The starting design was a 63-residue minibinder that laid two helices against a largely helical surface of a Staphylococcus HTH araC/xylS-type domain-containing protein. All structures and binding outcomes described here were estimated by computation, and none was measured.

Target sequence: MCDIHLGGYNNNYSNVTNPLIVNVLNYINENYKRQLTVSKIAEHFFVNASYLSRLFSETLNIPLLKYIRKIKMYNIASDIVTLGFDQDIWKDYGFKSYESYLKNFKKTFDMTPSEFLKNHLSNNMRK

Starting binder sequence: MSEEERRRRRFRRIELALSAFRLYRYFYRLSRSGSPGSSESEEINEIAEFLLRVIFKAPDPDD

Here is the predicted structure of the unmutated complex.
């Protein structure tokens, strides 16, 4: 037995063996470019939305909505740095408005997408 | 430490999280193209879980 989780108080990691949560993670990874809500995910898996949110949070120690936001925003950020800045990229990710996209991007990175690219280029500048 | 240096350090942590996310996507795709509930598949899933934790433990401006 090589488990060294002494005291059990350092439980930032849950073993993701719950089949529902694994399937939810996969569903989000396959559908992050759609408009995803907790209700739509719960409906897809035929479970109660409140139950899903609690189970997800207990299993992964992060709220389901925060997980969805980070998956979307990190995919967009990856596209920005690999493909360059695209003012319309938020449309490909199912946002209803630029303002909603900007709010989520700022919430995730504390900067605008334009500032993000600028910082990336500055950080990688060859001088 | 200057304000510019604070911003660069913070952005480097964000870029680390982005790099971990790209690896997560790679291992996620690998787990889908691999076949079975084998020990190899379990190892791939463990790596993906670790990368997820790195991504979500990165500094988060909103909390």
């Amino acid at each position: 037995m090589c488990d060294i989780h002494l005291g059990g108080y350092n439980n930032n990691y849950s073993n993701v063996t719950n089949p529902l949560i694994v399937n939810v993670l996969n569903y989000i990874n396959e559908n992050y470019k759609r408009q995803l809500t907790v209700s739509k995910i719960a409906e897809h898996f035929f479970v109660n939305a409140s139950y899903l949110s609690r189970l997800f949070s207990e299993t992964l120690n992060i709220p389901l909505l925060k997980y969805i936001r980070k998956i979307k925003m990190y995919n967009i950020a990856s596209d920005i740095v690999t493909l360059g800045f695209d003012q319309d990229i938020w449309k490909d990710y199912g946002f209803k408005s630029y303002e909603s996209y900007l709010k989520n991007f700022k919430k995730t990175f504390d900067m605008t997408p334009s500032e993000f690219l600028k910082n990336h280029l500055s950080n990688n500048m060859r001088k | 430490m200057s304000e510019e240096e604070r911003r660069r350090r913070r952005f480097r942590r964000i870029e680390l999280a982005l790099s971990a996310f790209r690896l997560y996507r790679y291992f996620y795709r690998l787990s889908r193209s691999g076949s079975p509930g084998s020990s190899e598949s379990e190892e791939i899933n463990e790596i993906a879980e670790f990368l997820l934790r790195v991504i979500f433990k990165a500094p988060d401006p909103d909390d």

On the binder's first helix, F11, I14, L18 and F21 formed a hydrophobic stripe running from target M111 and F116 to Y74 and I71, while Y24 and Y28 reached target N29. From the second helix, L52 and F56 met target Y67, and I55 lay against Y74. Salt bridges joined binder R10, R32 and D60 to target D110, E30 and the K66/K70 pair, respectively. Each candidate was built from the best design so far, called the parent, and compared with it.

The first candidate combined R7M and Y28H and was expected to be a weaker binder. On the first helix, M7 grazed target M111, where arginine had made no lasting contact. H28 formed hydrogen bonds to target N26 and N29 but gave up the tyrosine's packing and hydrogen bond with E30. The shorter reach may have mattered, though the swaps were not separated.

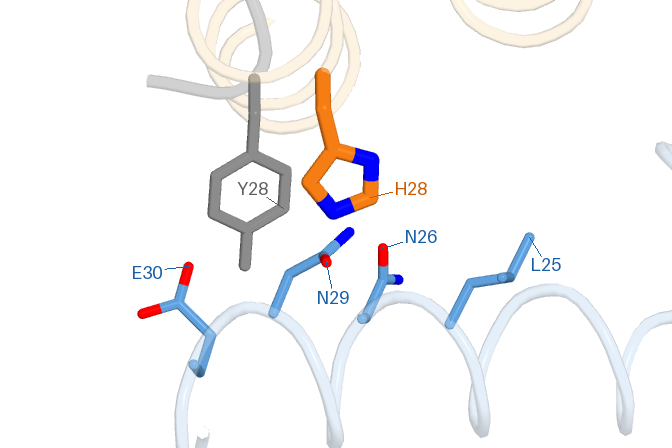
Y28H near target L25, N26, N29 and E30, with the old side chain gray, the new one orange and target residues blue. The close-ups each come from a single predicted structure, whose polar contacts are dashed; the text counts only contacts that most of the models share.

R22N, R25K and N45F together were predicted to be advantageous. N22 and K25 preserved the arginines' hydrogen bonds to target S78 and N75. On the second helix, F45 settled against target V22 and L25, which the asparagine had left unused. Covering these hydrophobic side chains was a plausible source of the gain, although binder F56 also picked up target Y74. All three swaps entered the new parent.

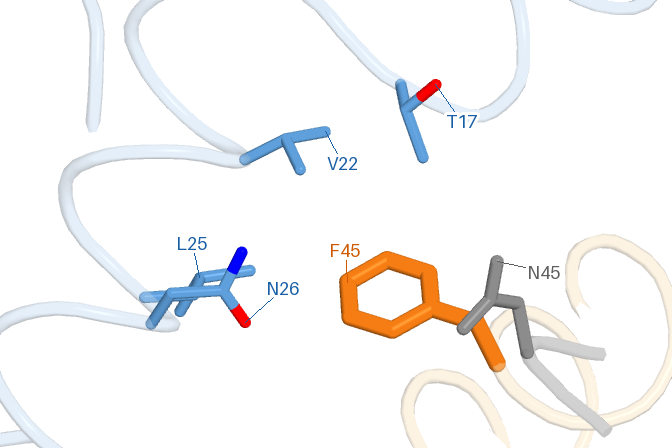
N45F beside target T17, V22, L25 and N26.

A candidate carrying R10K, Y28H and D62P was expected to bind more weakly. K10 kept the salt bridge to target D110, and loop position 62 stayed off the target with either residue. H28 still touched target N29 but lacked the tyrosine's hydrogen bond to N26. Having appeared in both setbacks, histidine at 28 was a suspect, though never tested alone.

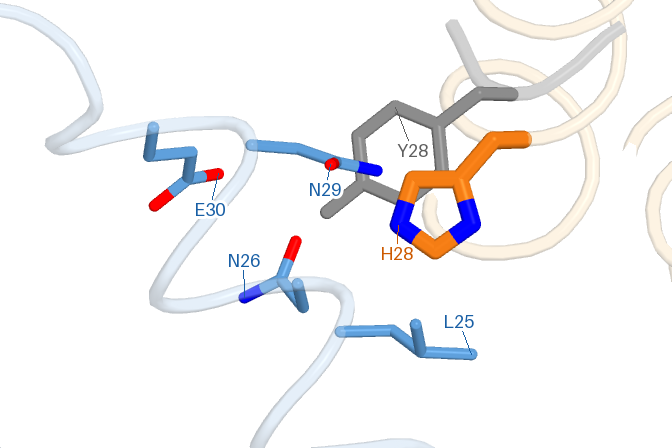
Y28H with target L25, N26, N29 and E30.

The combination of R12E, Y24F and P59V was predicted to be severely damaging. Without its hydroxyl, F24 could rest against target N29 but no longer hydrogen-bond to it. Position 12 made no lasting contact before or after, and V59 only brushed target Y74 and T108. Binder F56 also slipped away from target I71 and Y74, so the loss could not be assigned to one swap.

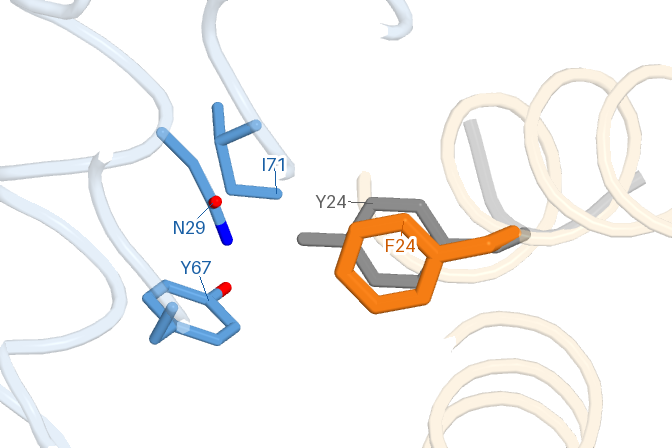
Y24F among target N29, Y67 and I71.

E49M, on the second helix, was predicted to be tolerated, with no clear change. The glutamate had only skimmed target V16, whereas methionine lay against both V16 and L25. Binder F45 meanwhile lost target V22, suggesting that hydrophobic contact was redistributed more than added. The parent was retained.

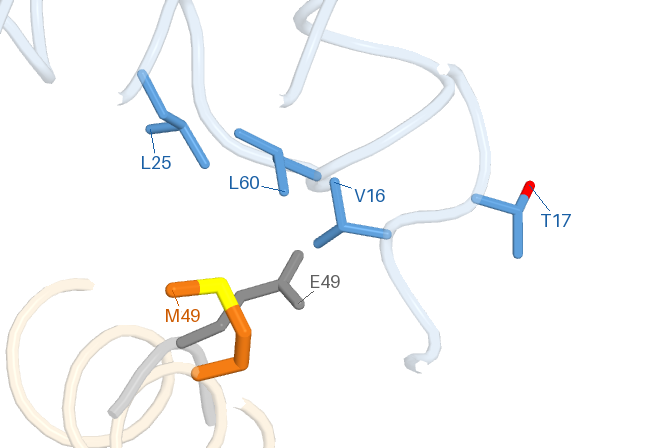
E49M near target V16, T17, L25 and L60.

With P59V alone, the candidate was expected to be a stronger binder. Proline at the end of the second helix had made no lasting contact, while valine reached target F109. Binder D60 also gained a salt bridge to target K66, and binder I14 met M111. A small hydrophobic residue that restored the backbone NH may have seated this helix end better. V59 was carried forward, and its success pointed to R12E, Y24F or the combination as the cause of the earlier loss.

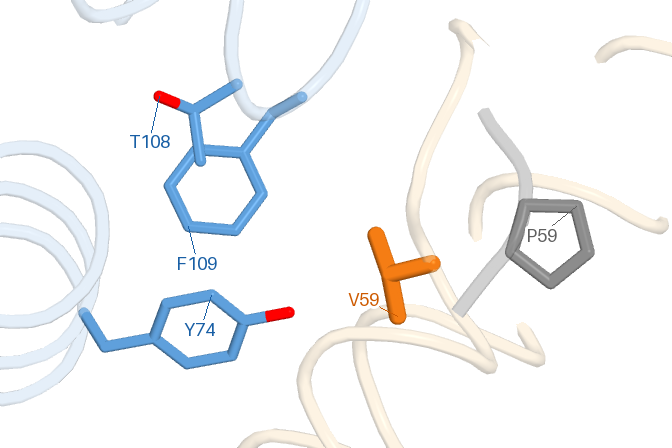
P59V with target Y74, T108 and F109, the old binder laid onto the new pose.

Pairing R32H with F45I gave a candidate expected to be a much weaker binder. Arginine and histidine at 32 each made only glancing contact with target N26. I45, however, failed to hold target V22 and L25 as the phenylalanine had, and binder E49 lost its hydrogen bond to target Y67. The contacts made position 45 the likelier cause.

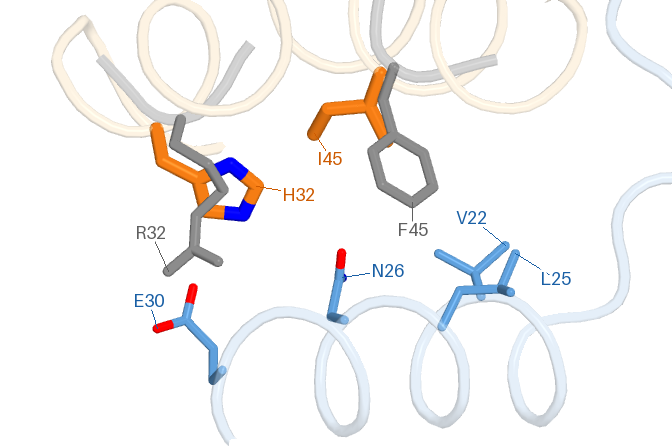
F45I and R32H near target V22, L25, N26 and E30.

E15H, Y28N and L52F were predicted to be highly damaging as a set. H15 lost the glutamate's hydrogen bond to target N123, and the short N28 let go of target N29. F52 added target I62 to the leucine's contact with Y67, but binder E49 lost its hold on target L25 and Y67. The larger ring may have crowded that area, although any of the swaps could have contributed.

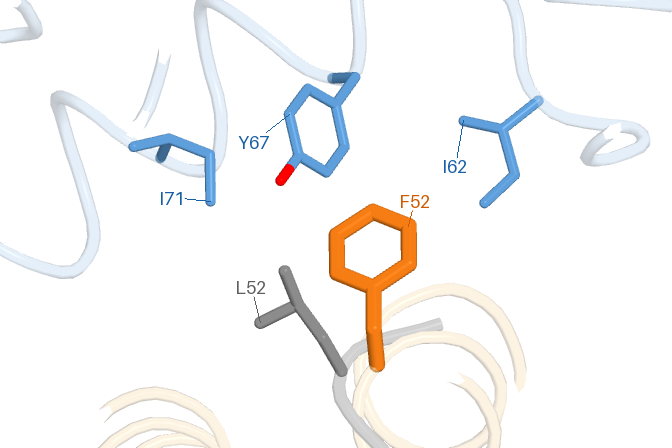
L52F beside target I62, Y67 and I71.

K57Y, late in the second helix, was predicted to be damaging. Where lysine had hardly reached target N61, tyrosine leaned against it and hydrogen-bonded to the backbone of target L60 and N61. Elsewhere, binder D60 lost its salt bridge to target K66, and binder I14 left M111. The new bonds may have come at the expense of a better overall fit.

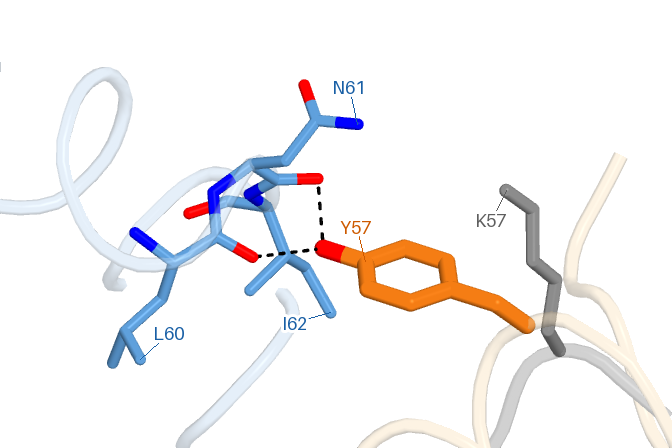
K57Y next to target L60, N61 and I62.

The Y24K candidate was expected to be a weaker binder. Lysine kept the tyrosine's hydrogen bond to target N29, so that bond was apparently not enough to match the parent. Binder I14 lost target M111 while binder L18 gained V81, but these shifts offered no clear explanation.

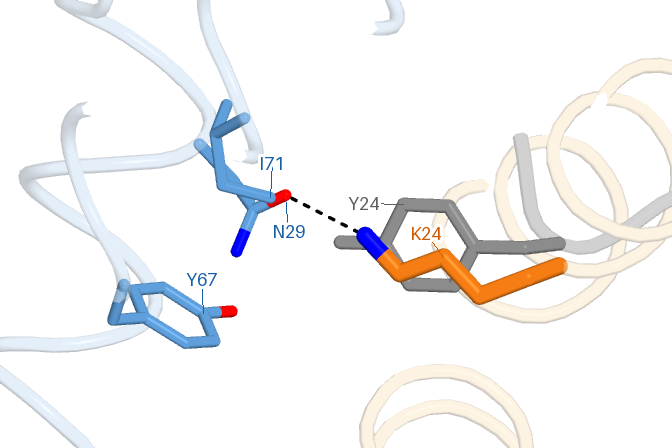
Y24K among target N29, Y67 and I71.

On its own, F45I was predicted to be very damaging. Again isoleucine made no lasting contact where the ring had covered target V22 and L25, and binder E49 lost its bond to target Y67. This reproduced the large loss without R32H. Hydrophobicity alone seemed insufficient at 45, probably because a shorter, β-branched side chain could not span the distance to the patch.

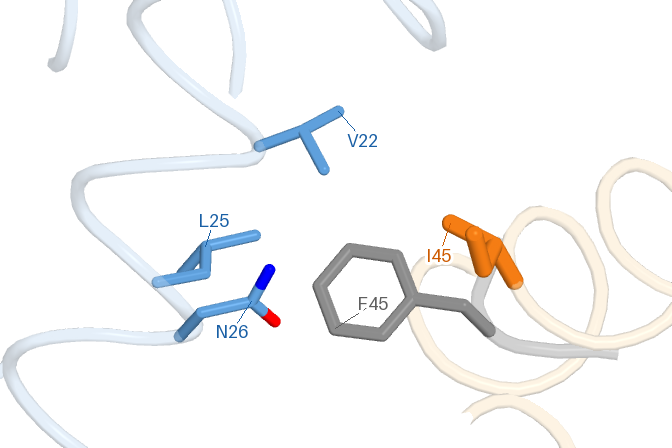
F45I facing target V22, L25 and N26.

Together, R7M and I47A yielded a candidate expected to be a stronger binder. M7 lay against target M111, which the arginine had not engaged, and binder R10 joined it there as F11 withdrew. Position 47 stayed clear of the target with either residue. Methionine against methionine offered a reasonable hydrophobic explanation, but an indirect effect of A47 could not be excluded. Both swaps passed into the parent.

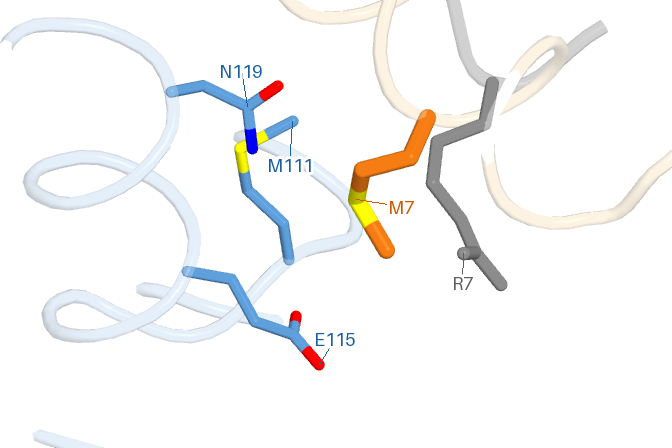
R7M with target M111, E115 and N119.

R10K, F11A and R12E were predicted to be tolerated, leaving the design about level with the parent. K10 stayed against target D110 and M111 and formed a salt bridge with D110. A11 surrendered most of the ring's contact with target F116, N119, H120 and N123. However, binder E12 and R8 now met N123, and the backbone of R8 hydrogen-bonded to N119 and N123, perhaps compensating. The swaps were not kept.

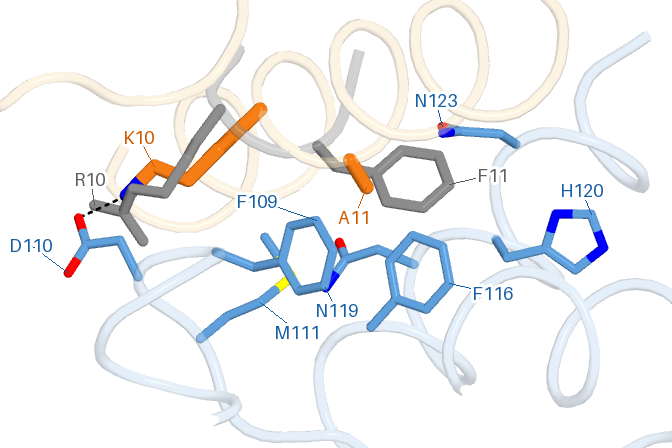
F11A and R10K near target F109, D110, M111, F116, N119, H120 and N123.

The candidate with R8N, F45V and F56Y was expected to be a far weaker binder. It could not be placed reliably on the target, so its contacts were unknown. In the parent, R8 had just grazed target N119, F45 had covered V16, V22 and L25, and F56 had nestled among Y67, K70, I71 and Y74. Valine probably fell short as isoleucine had, and a hydroxyl at 56 may have been hard to accommodate.

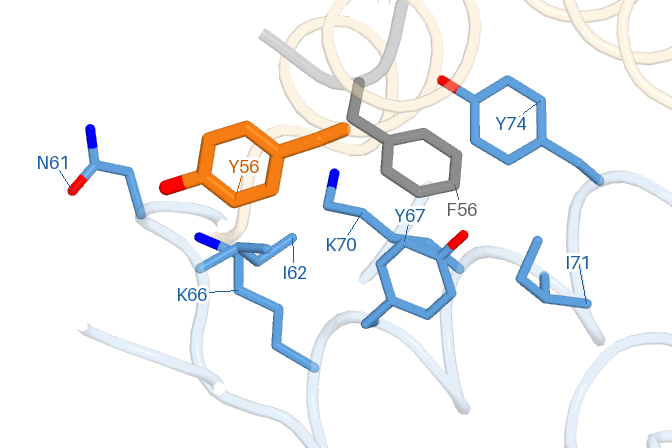
F56Y laid onto the parent's pose, with target N61, I62, K66, Y67, K70, I71 and Y74.

Applied to the current parent, E49M was again predicted to be tolerated, without gain. Methionine kept the glutamate's contact with target L25 and replaced its hydrogen bond to Y67 with nonpolar packing. The two ways of meeting that tyrosine appeared roughly equivalent, and E49 stayed.

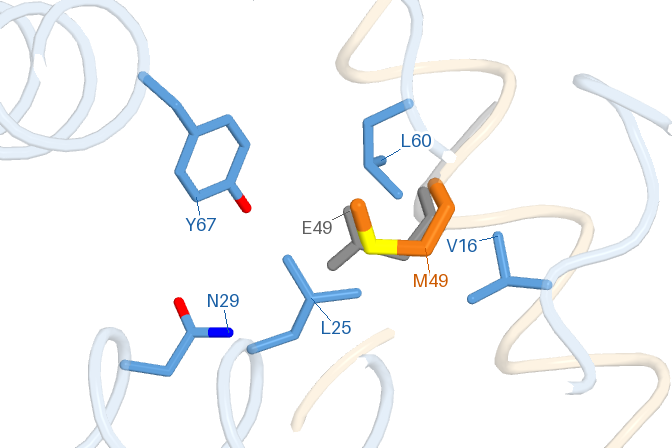
E49M among target V16, L25, N29, L60 and Y67.

M7L, Y24Q and E46L were jointly predicted to be neutral. L7 held target M111 and also reached E115, while L46 made firmer contact with target V16 than glutamate had. Q24 dropped the hydrogen bond to target N29. Gains and losses may have cancelled, and the parent was unchanged.

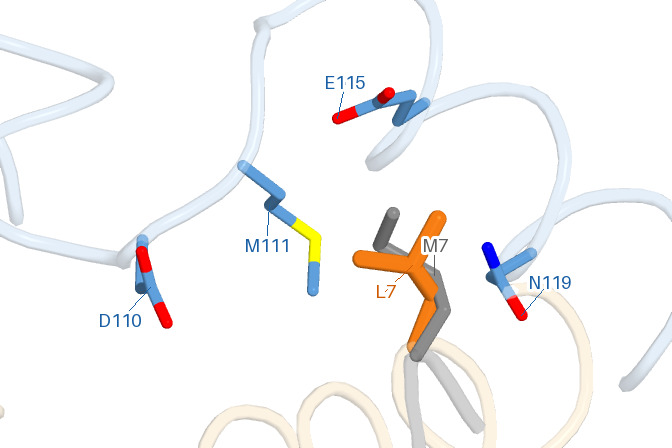
M7L beside target D110, M111, E115 and N119.

R12E by itself was predicted to be damaging. Neither residue made lasting contact with the target, although binder R10 lost target M111, F11 lost N123, and D60 lost its salt bridge to K66. No direct contact explained the result. Any effect of the charge reversal seemed to depend on context, since it had been tolerated alongside R10K and F11A.

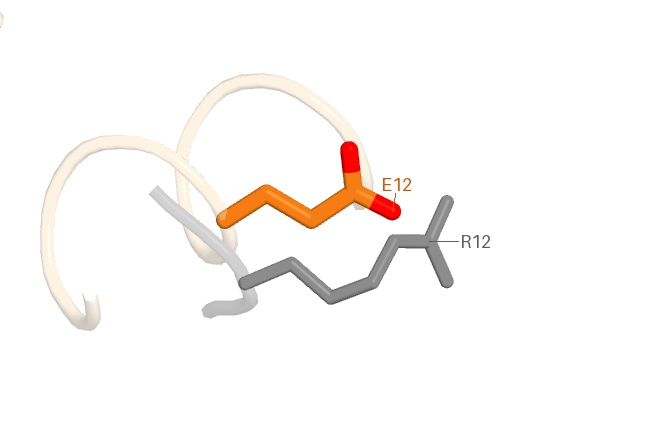
R12E, with no target residue close enough to be drawn.

With E15W, A17N and L52E, the candidate was expected to be a much weaker binder. No dependable bound arrangement emerged. In the parent, E15 had hydrogen-bonded to target N123, A17 had sat at the edge of Y74, and L52 had rested against Y67. A charge in place of that leucine was a plausible liability, as was added bulk at 15 or 17, but these could not be separated.

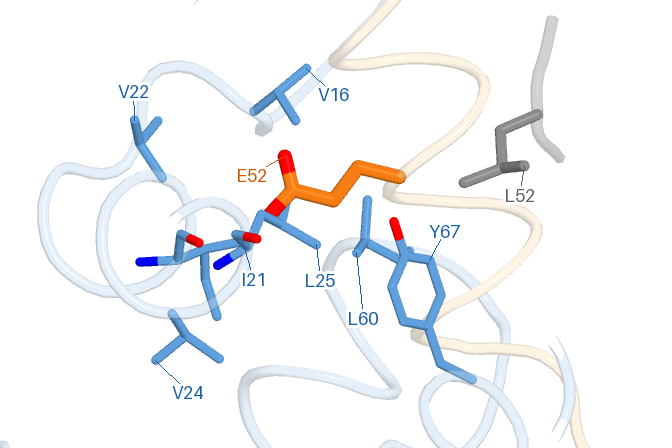
L52E laid onto the parent's pose, with target V16, I21, V22, V24, L25, L60 and Y67.

The best design carried R7M, R22N, R25K, N45F, I47A and P59V. It was expected to be a much stronger binder than the starting design, and its interface was modelled with confidence.

Final binder sequence: MSEEERMRRRFRRIELALSAFNLYKYFYRLSRSGSPGSSESEEIFEAAEFLLRVIFKAVDPDD

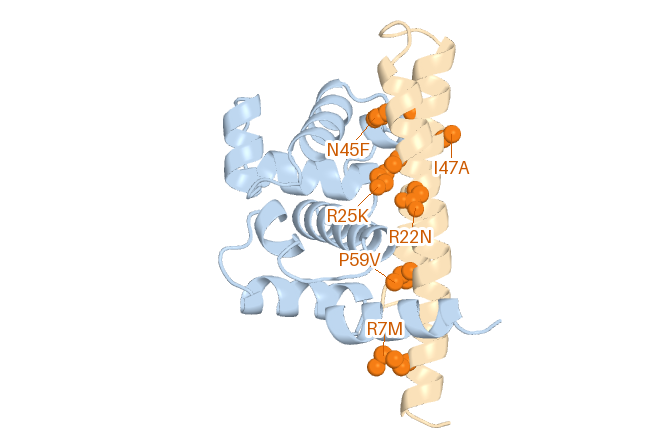
The final complex, with the target pale blue, the binder pale orange and side chains that differ from the start as orange spheres.

Overall, the predictions favored extending hydrophobic coverage around the existing core. The clearest preferences were phenylalanine at binder position 45, reaching target V16, V22 and L25, and valine over proline at 59, against target F109. Methionine at 7 suited target M111, and leucine also appeared workable, though both were tested only in combinations. Binder I14, L18, F21, L52, I55 and F56 supplied the nonpolar core across target Y67, I71, Y74, F109 and F116, but their individual contributions were not isolated.

Around that core, the favored design kept tyrosines at 24 and 28 by target N29 and N26, hydrogen bonds from E15 and N22 to target N123 and S78, and a salt bridge from D60 to target K66. Position 49 accepted glutamate or methionine, and F11 could be reduced to alanine when its neighbors changed too. The predictions argued against short β-branched residues at 45 and against Y24K, K57Y or R12E alone. Replacing Y28, L52 or F56 also fared poorly, although always alongside other swaps.